Scientist: The target is tRNA threonylcarbamoyladenosine biosynthesis protein TsaE from Dadabacteria bacterium: MEHGFLLEVGKPEETMLCGEIMGKLIPRGSIVGLTGDLGAGKTVFAKGLARGLGIEEEPNSPTFVIMSCYEGSVPLFHFDVYRLSGGAEFEDTGYEEFFYGDGISVVEWADKIRDVLPANAVIIDIQSPPQGAEESRTIKVTGEGQWLLSFKNTAEQALLASKR

The starting nanobody, numbered sequentially along its chain, is: DVQLQASGGGSVQAGGSLRLSCVASQNIDEFNWMGWYRQVPGSQRERVALIANKIKKYAGSVEGRFTISRDNAKNSIYLQMNNLKPEDSAVYYCRASSLRSYWGQGTQVTVSS

Colleague: Every structure and binding outcome here is predicted rather than measured.

Scientist: In the first round, binder W33 rests against target G94, E97 and F98, while binder N53 grazes target C69 and binder L99 has only light contacts. What happens to binding with W33->F, N53->Q and L99->R?

Colleague: It probably improves, making this the current lead. F33 keeps target G94 and F98, Q53 hydrogen-bonds to the target's C69 backbone, and R99 meets target L84. Binder R95 and R100 gain salt bridges to target E96 and D92, respectively. The added polar contacts may help, though no mutation earns sole credit.

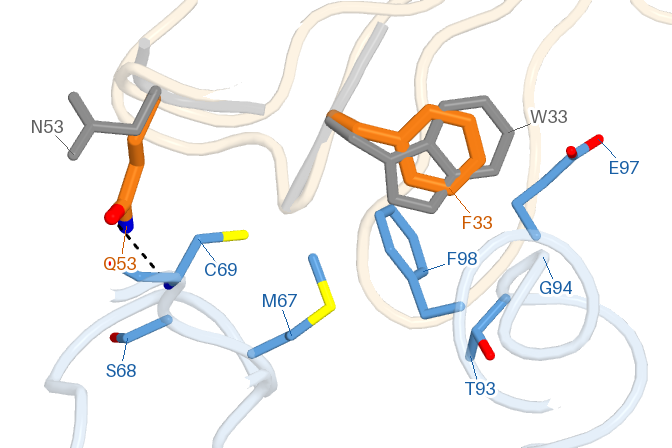
W33->F and N53->Q near target C69, G94 and F98, with old side chains gray, new ones orange and target residues blue. In every panel, a dashed line is a polar contact in that particular model; the text counts only contacts that most of the models share.

Scientist: Binder F33 and A52 both touch target F98. Do F33->T and A52->R disrupt association?

Colleague: Yes, predicted association is severely disrupted, and no reliable pose emerges. Threonine removes an aromatic surface, and arginine may crowd the space alanine fits.

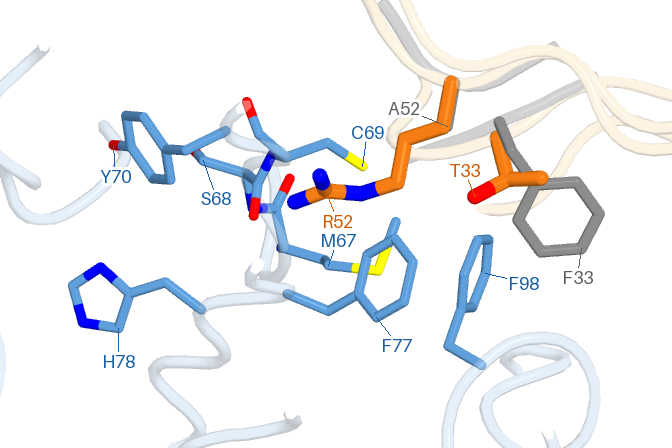
F33->T and A52->R, overlaid on the earlier pose, near target C69, F77 and F98.

Scientist: Binder F31 brushes target V65, and binder R100 pairs with target D92. Is F31->W with R100->N a downgrade from the current lead?

Colleague: Yes, a large predicted downgrade, with no dependable placement. Losing the salt bridge or enlarging the ring could be responsible.

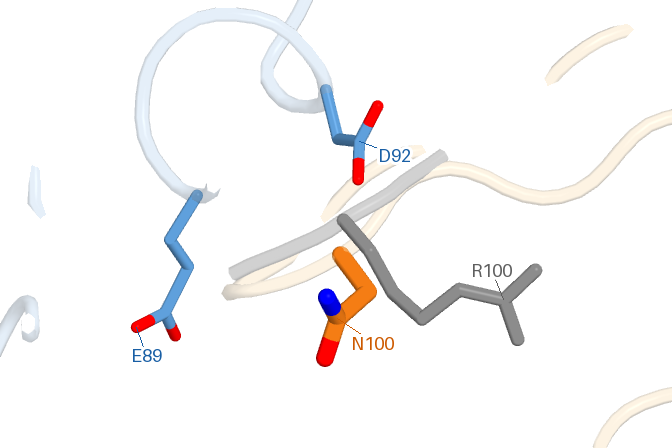
R100->N near target E89 and D92.

Scientist: Binder R95 forms salt bridges with target E96 and E97. What happens when R95->Q accompanies F31->W, beside target V65?

Colleague: Binding probably deteriorates sharply, and the pose is uncertain. Neutral glutamine cannot balance those acidic side chains, but this round shares W31 with the previous one, so tryptophan remains a suspect too.

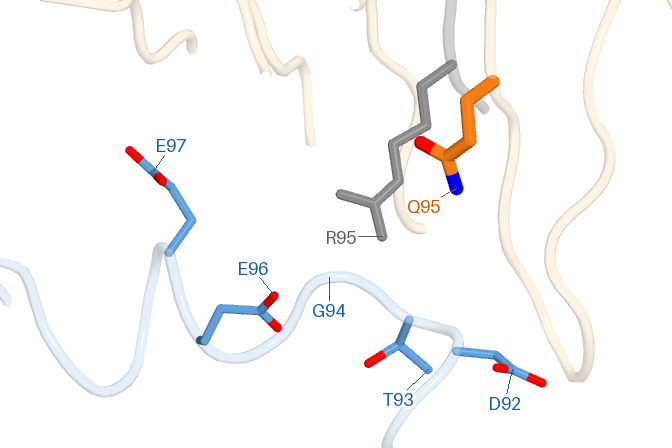
R95->Q near target E96 and E97.

Scientist: Binder L50 touches target E97 and F98, binder K57 bonds to that glutamate's backbone, and binder R95 pairs with its side chain. Do L50->R, K57->R and R95->Q disrupt association?

Colleague: Yes, severely in the prediction, which gives no trustworthy complex. Arginines nearby apparently cannot make up for losing leucine's packing and the charge at position 95.

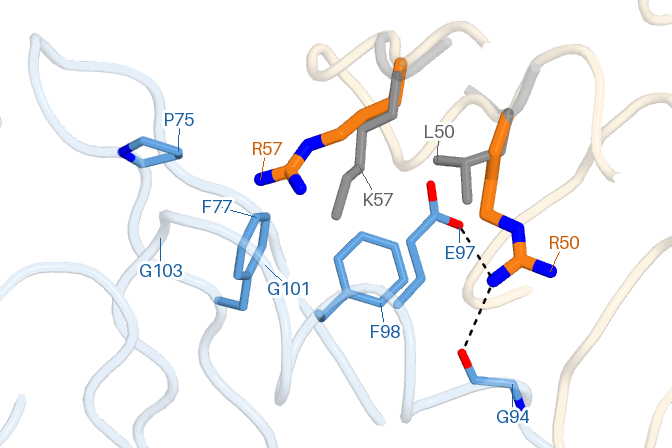
L50->R and K57->R near target F77, E97 and F98.

Scientist: Binder A52 touches target F98, binder I55 lies against target C69, E71 and F77, and binder R95 bridges to target E96 and E97. Are A52->S, I55->D and R95->K a downgrade?

Colleague: Yes, a steep one is predicted, without a settled pose. Aspartate may suit neither the nonpolar patch nor target E71's negative charge, and lysine may miss arginine's partners.

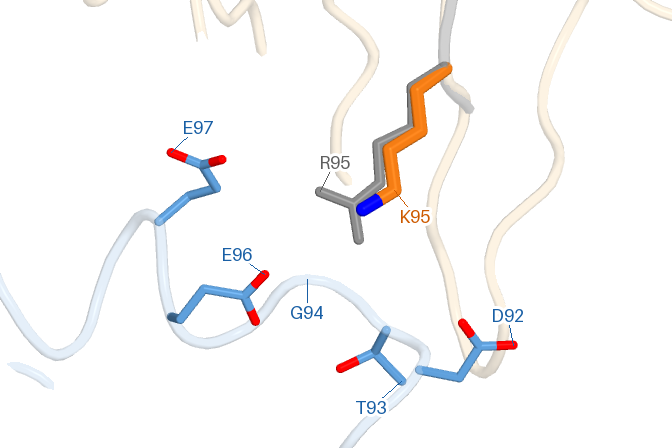
R95->K, overlaid on the earlier pose, near target E96 and E97.

Scientist: Binder N32 hydrogen-bonds to the backbone of target I66 and M67, and binder I55 touches target C69, E71 and F77. What happens with N32->M and I55->M?

Colleague: Binding probably improves, and both join the current lead. M32 nestles against target I66, M67, T93 and F98, while M55 exchanges target E71 for F98. Flexible nonpolar packing plausibly outweighs the lost hydrogen bonds and binder R95's lost bridge to target E96.

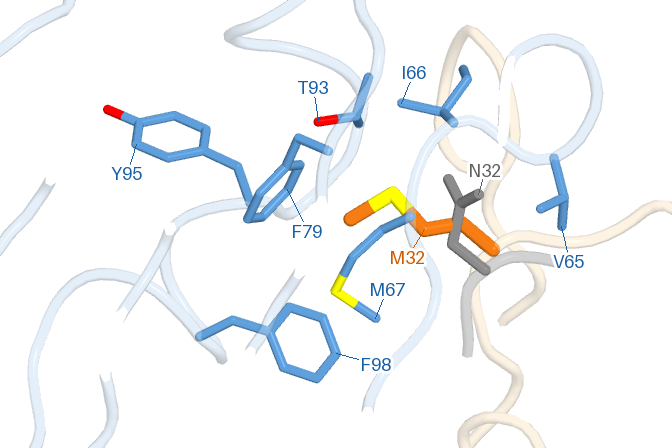
N32->M near target I66, M67, T93 and F98.

Scientist: Binder Q53 touches target S68 and bonds to the target's C69 backbone. Binder R99 bonds to target R83's backbone and contacts target L84 and E89. Do Q53->L and R99->L disrupt association?

Colleague: Yes, predicted association weakens greatly. Both leucines only skim the target. Their side chains cannot hydrogen-bond, which likely matters more than relieving the like-charge approach to target R83.

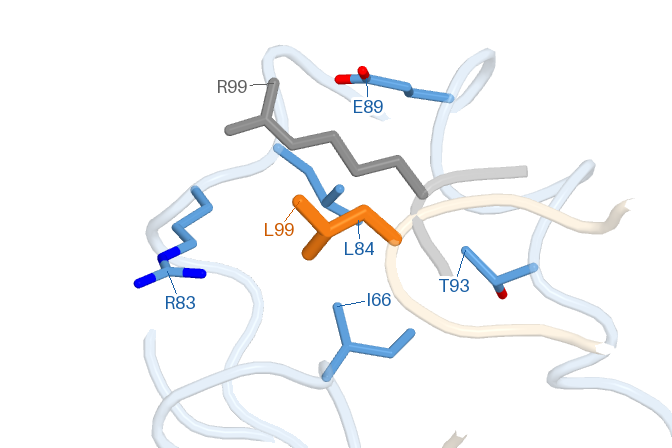
R99->L near target R83, L84 and E89.

Scientist: Binder Q53 and R99 therefore keep those backbone bonds, and binder F31 still grazes target V65. Should F31->I, Q53->K and R99->Y count as a downgrade?

Colleague: Yes, a predicted downgrade. I31 has no steady contact, and Y99 only glancing ones. K53 finds a salt bridge to target E57, and binder M55's backbone bonds to target E71, but these seemingly cannot replace the lost bonds.

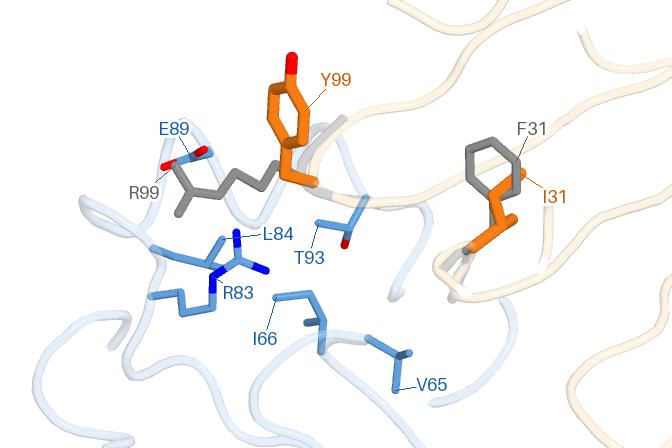
R99->Y and F31->I near target V65, R83, L84 and E89.

Scientist: Binder F33 covers target G94 and F98, and binder R95 pairs with target E97. What happens with F33->M and R95->K?

Colleague: Binding probably deteriorates. M33 keeps only target F98, which binder L50 stops touching, and K95 makes no salt bridge. Ring shape and arginine's reach may matter beyond hydrophobicity and charge.

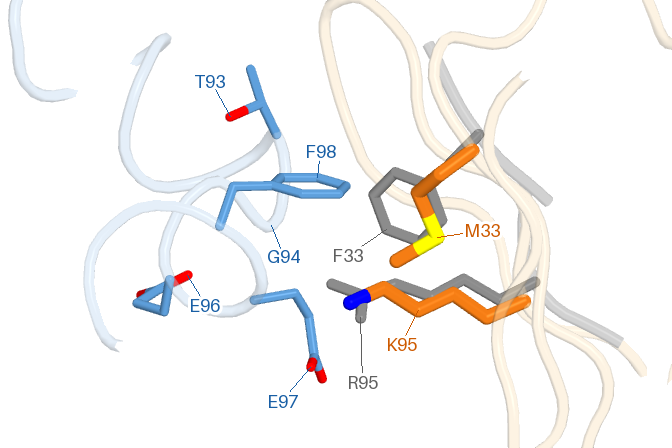
F33->M and R95->K near target G94, E97 and F98.

Scientist: Binder R99 holds target R83's backbone, while binder R100 now just brushes target D92 and T93. Do R99->Y and R100->T disrupt association?

Colleague: Yes, association is expected to weaken. Y99 lies against target I66, R83, L84 and E89, and T100 grazes target D92. Aromatic packing seems a poor substitute for arginine's hydrogen bond.

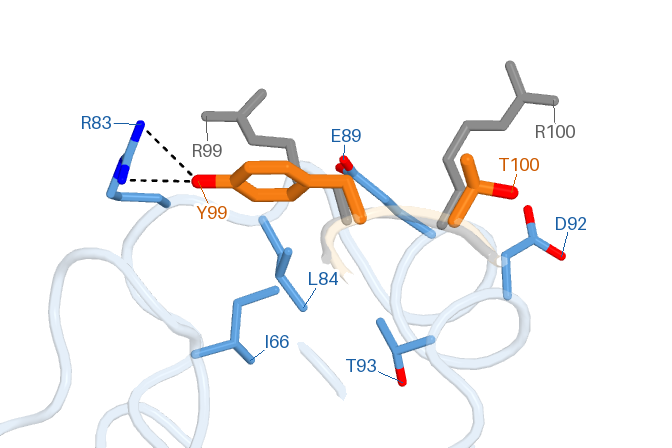
R99->Y and R100->T near target R83, L84, E89 and D92.

Scientist: Binder A52 touches target F98, and binder Q53 bonds to target C69. Is A52->I with Q53->H a downgrade?

Colleague: Yes, a major one in the prediction. I52 contacts target C69 and F98, but binder L50 and M55 lose that phenylalanine, and H53 lacks the backbone bond. The bulkier isoleucine may displace its neighbours.

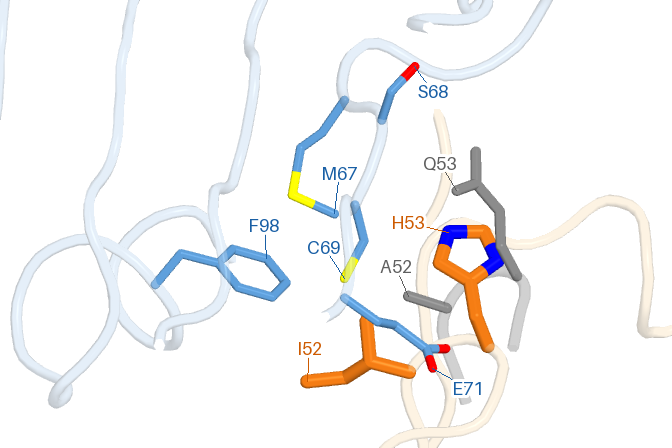
A52->I and Q53->H near target S68, C69 and F98.

Scientist: Binder F33 sits on target G94 and F98, and binder R99 along target R83, L84 and E89. What happens with F33->R and R99->P?

Colleague: Binding probably falls steeply, leaving no credible pose. Arginine brings charge to a nonpolar contact, while proline removes a hydrogen-bond donor and may distort CDR3.

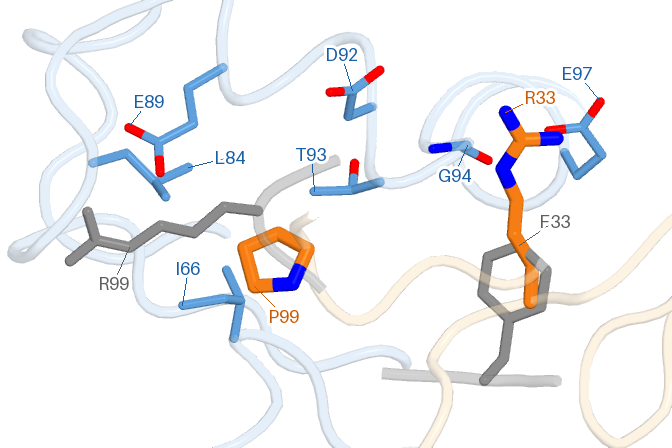
R99->P and F33->R near target L84, E89, G94 and E97.

Scientist: Binder F31 grazes target V65, while binder Q53 and S97 bond to the backbones of target C69 and T93, respectively. Do F31->Q, Q53->S and S97->P disrupt association?

Colleague: Yes, modelled association suffers badly, and the placement is unresolved. Serine may be too short to replace glutamine, and proline cannot donate a hydrogen bond.

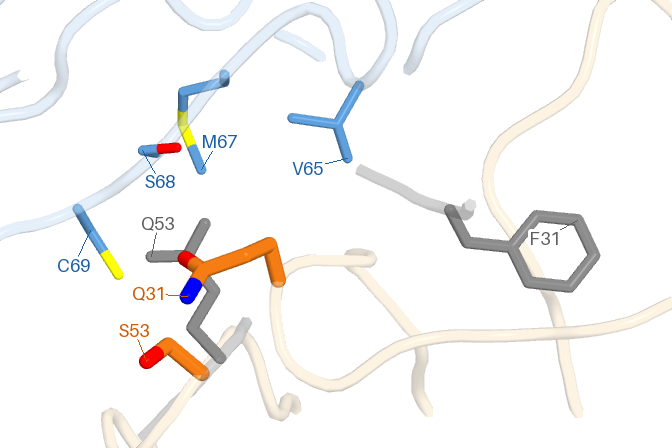
F31->Q and Q53->S, overlaid on the earlier pose, near target V65, S68 and C69.

Scientist: Binder K57 bonds to target E97's backbone, and binder R100 skims target D92 and T93. Are K57->N and R100->N a downgrade?

Colleague: Yes, a downgrade is predicted. N57 has no lasting contact, perhaps for lack of reach, and N100 only grazes target D92. A new bond from binder Q53 to target M67's backbone apparently does not compensate.

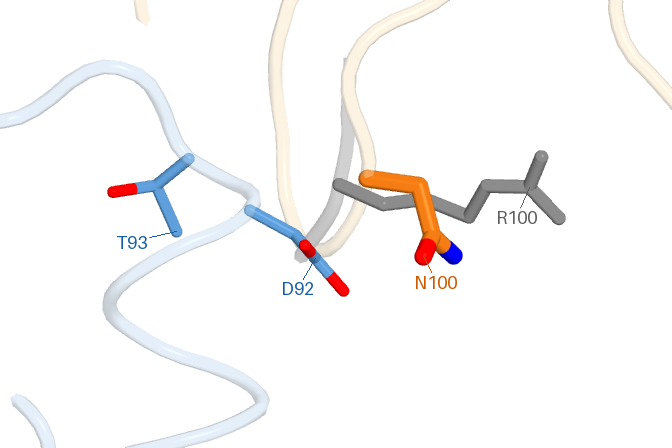
R100->N near target D92 and T93.

Scientist: Binder K57 thus retains its bond to target E97, and binder S98 lightly meets target I66 and T93. What happens with K57->M and S98->L?

Colleague: Binding probably improves, and this becomes the current lead. M57 presses against target F98, while L98 has no steady contact. Binder M55 shifts from target F98 to E71 and P75, and binder R95 regains target E96. Nonpolar packing at 57 is a plausible cause, though L98 could act indirectly.

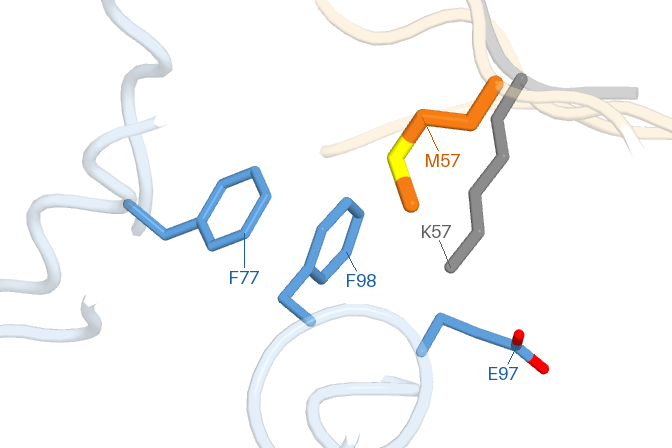
K57->M near target F77, E97 and F98.

Scientist: Binder E30 grazes target V65, binder Q53 bonds to target C69, and binder R100 brushes target D92 and T93. Do E30->D, Q53->F and R100->L disrupt association?

Colleague: Yes, heavily, according to the prediction. D30 stays marginal, F53 leans on target M67 and S68, and L100 meets target D92. Binder M32 loses target I66. The new packing may not repay that loss and the missing backbone bond.

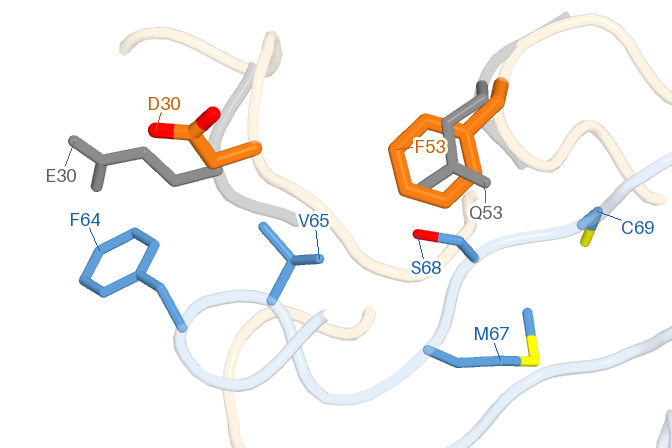
Q53->F and E30->D near target V65, M67, S68 and C69.

Scientist: Binder F33 touches target G94 and F98, and binder S101 hydrogen-bonds to target D92's backbone. Is F33->S with S101->K a downgrade?

Colleague: Yes, a large predicted downgrade. S33 hardly reaches target F98. K101 keeps the main-chain bond but loses serine's side-chain bond, and pairs with target E96 in place of binder R95. Binder Y37 loses packing against target E97, although binder L98 gains target V65 and I66. Exchanging salt bridges likely does little to offset the missing ring.

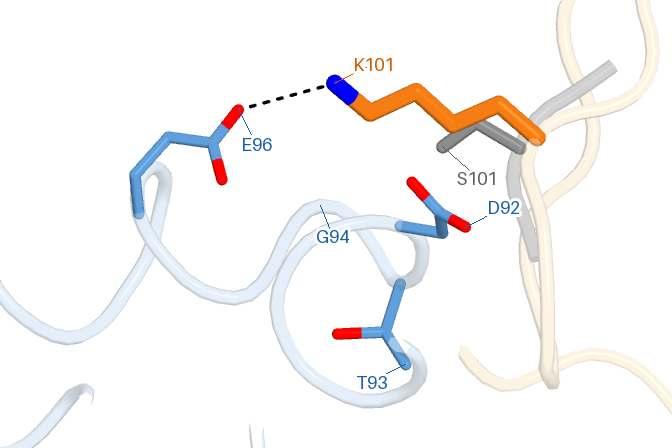
S101->K near target D92 and E96.

Scientist: Which design is best overall?

Colleague: The one carrying N32->M, W33->F, N53->Q, I55->M, K57->M, S98->L and L99->R. It has a confidently modelled interface and is predicted to bind far better than the start: DVQLQASGGGSVQAGGSLRLSCVASQNIDEFMFMGWYRQVPGSQRERVALIAQKMKMYAGSVEGRFTISRDNAKNSIYLQMNNLKPEDSAVYYCRASLRRSYWGQGTQVTVSS

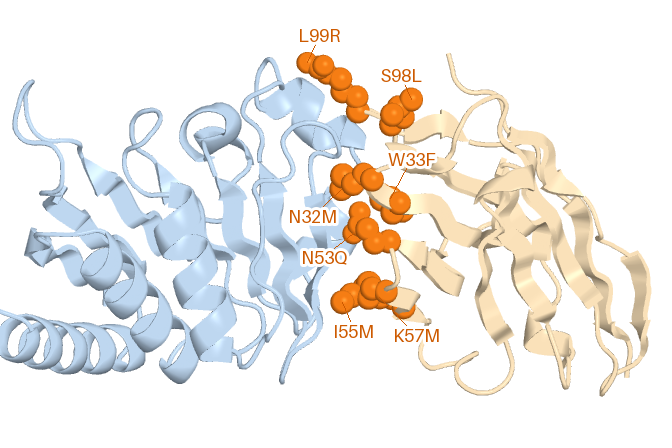
The whole final complex, with the target pale blue, the binder pale orange and side chains that differ from the start as orange spheres.

Scientist: What does this target want from a binder?

Colleague: The predictions favor nonpolar packing around target F98, supplied by binder M32, F33 and M57, with binder M55 covering target C69, P75 and F77. They also favor hydrogen bonds to the target's backbone, from binder Q53, S97, R99 and S101 to target C69, T93, R83 and D92, respectively. The acidic side chains suit well-placed arginines: binder R95 pairs with target E96 and E97, and binder R99 with target E89, while binder Y37, R47 and L50 also engage target E97.

Because the mutations come in groups, individual preferences remain inferences. Still, the predictions favor keeping the binder's phenylalanine at 33, glutamine at 53 and arginines at 95 and 99, and avoiding bulk at 52, charge at 50 or 55, and proline at 97 or 99.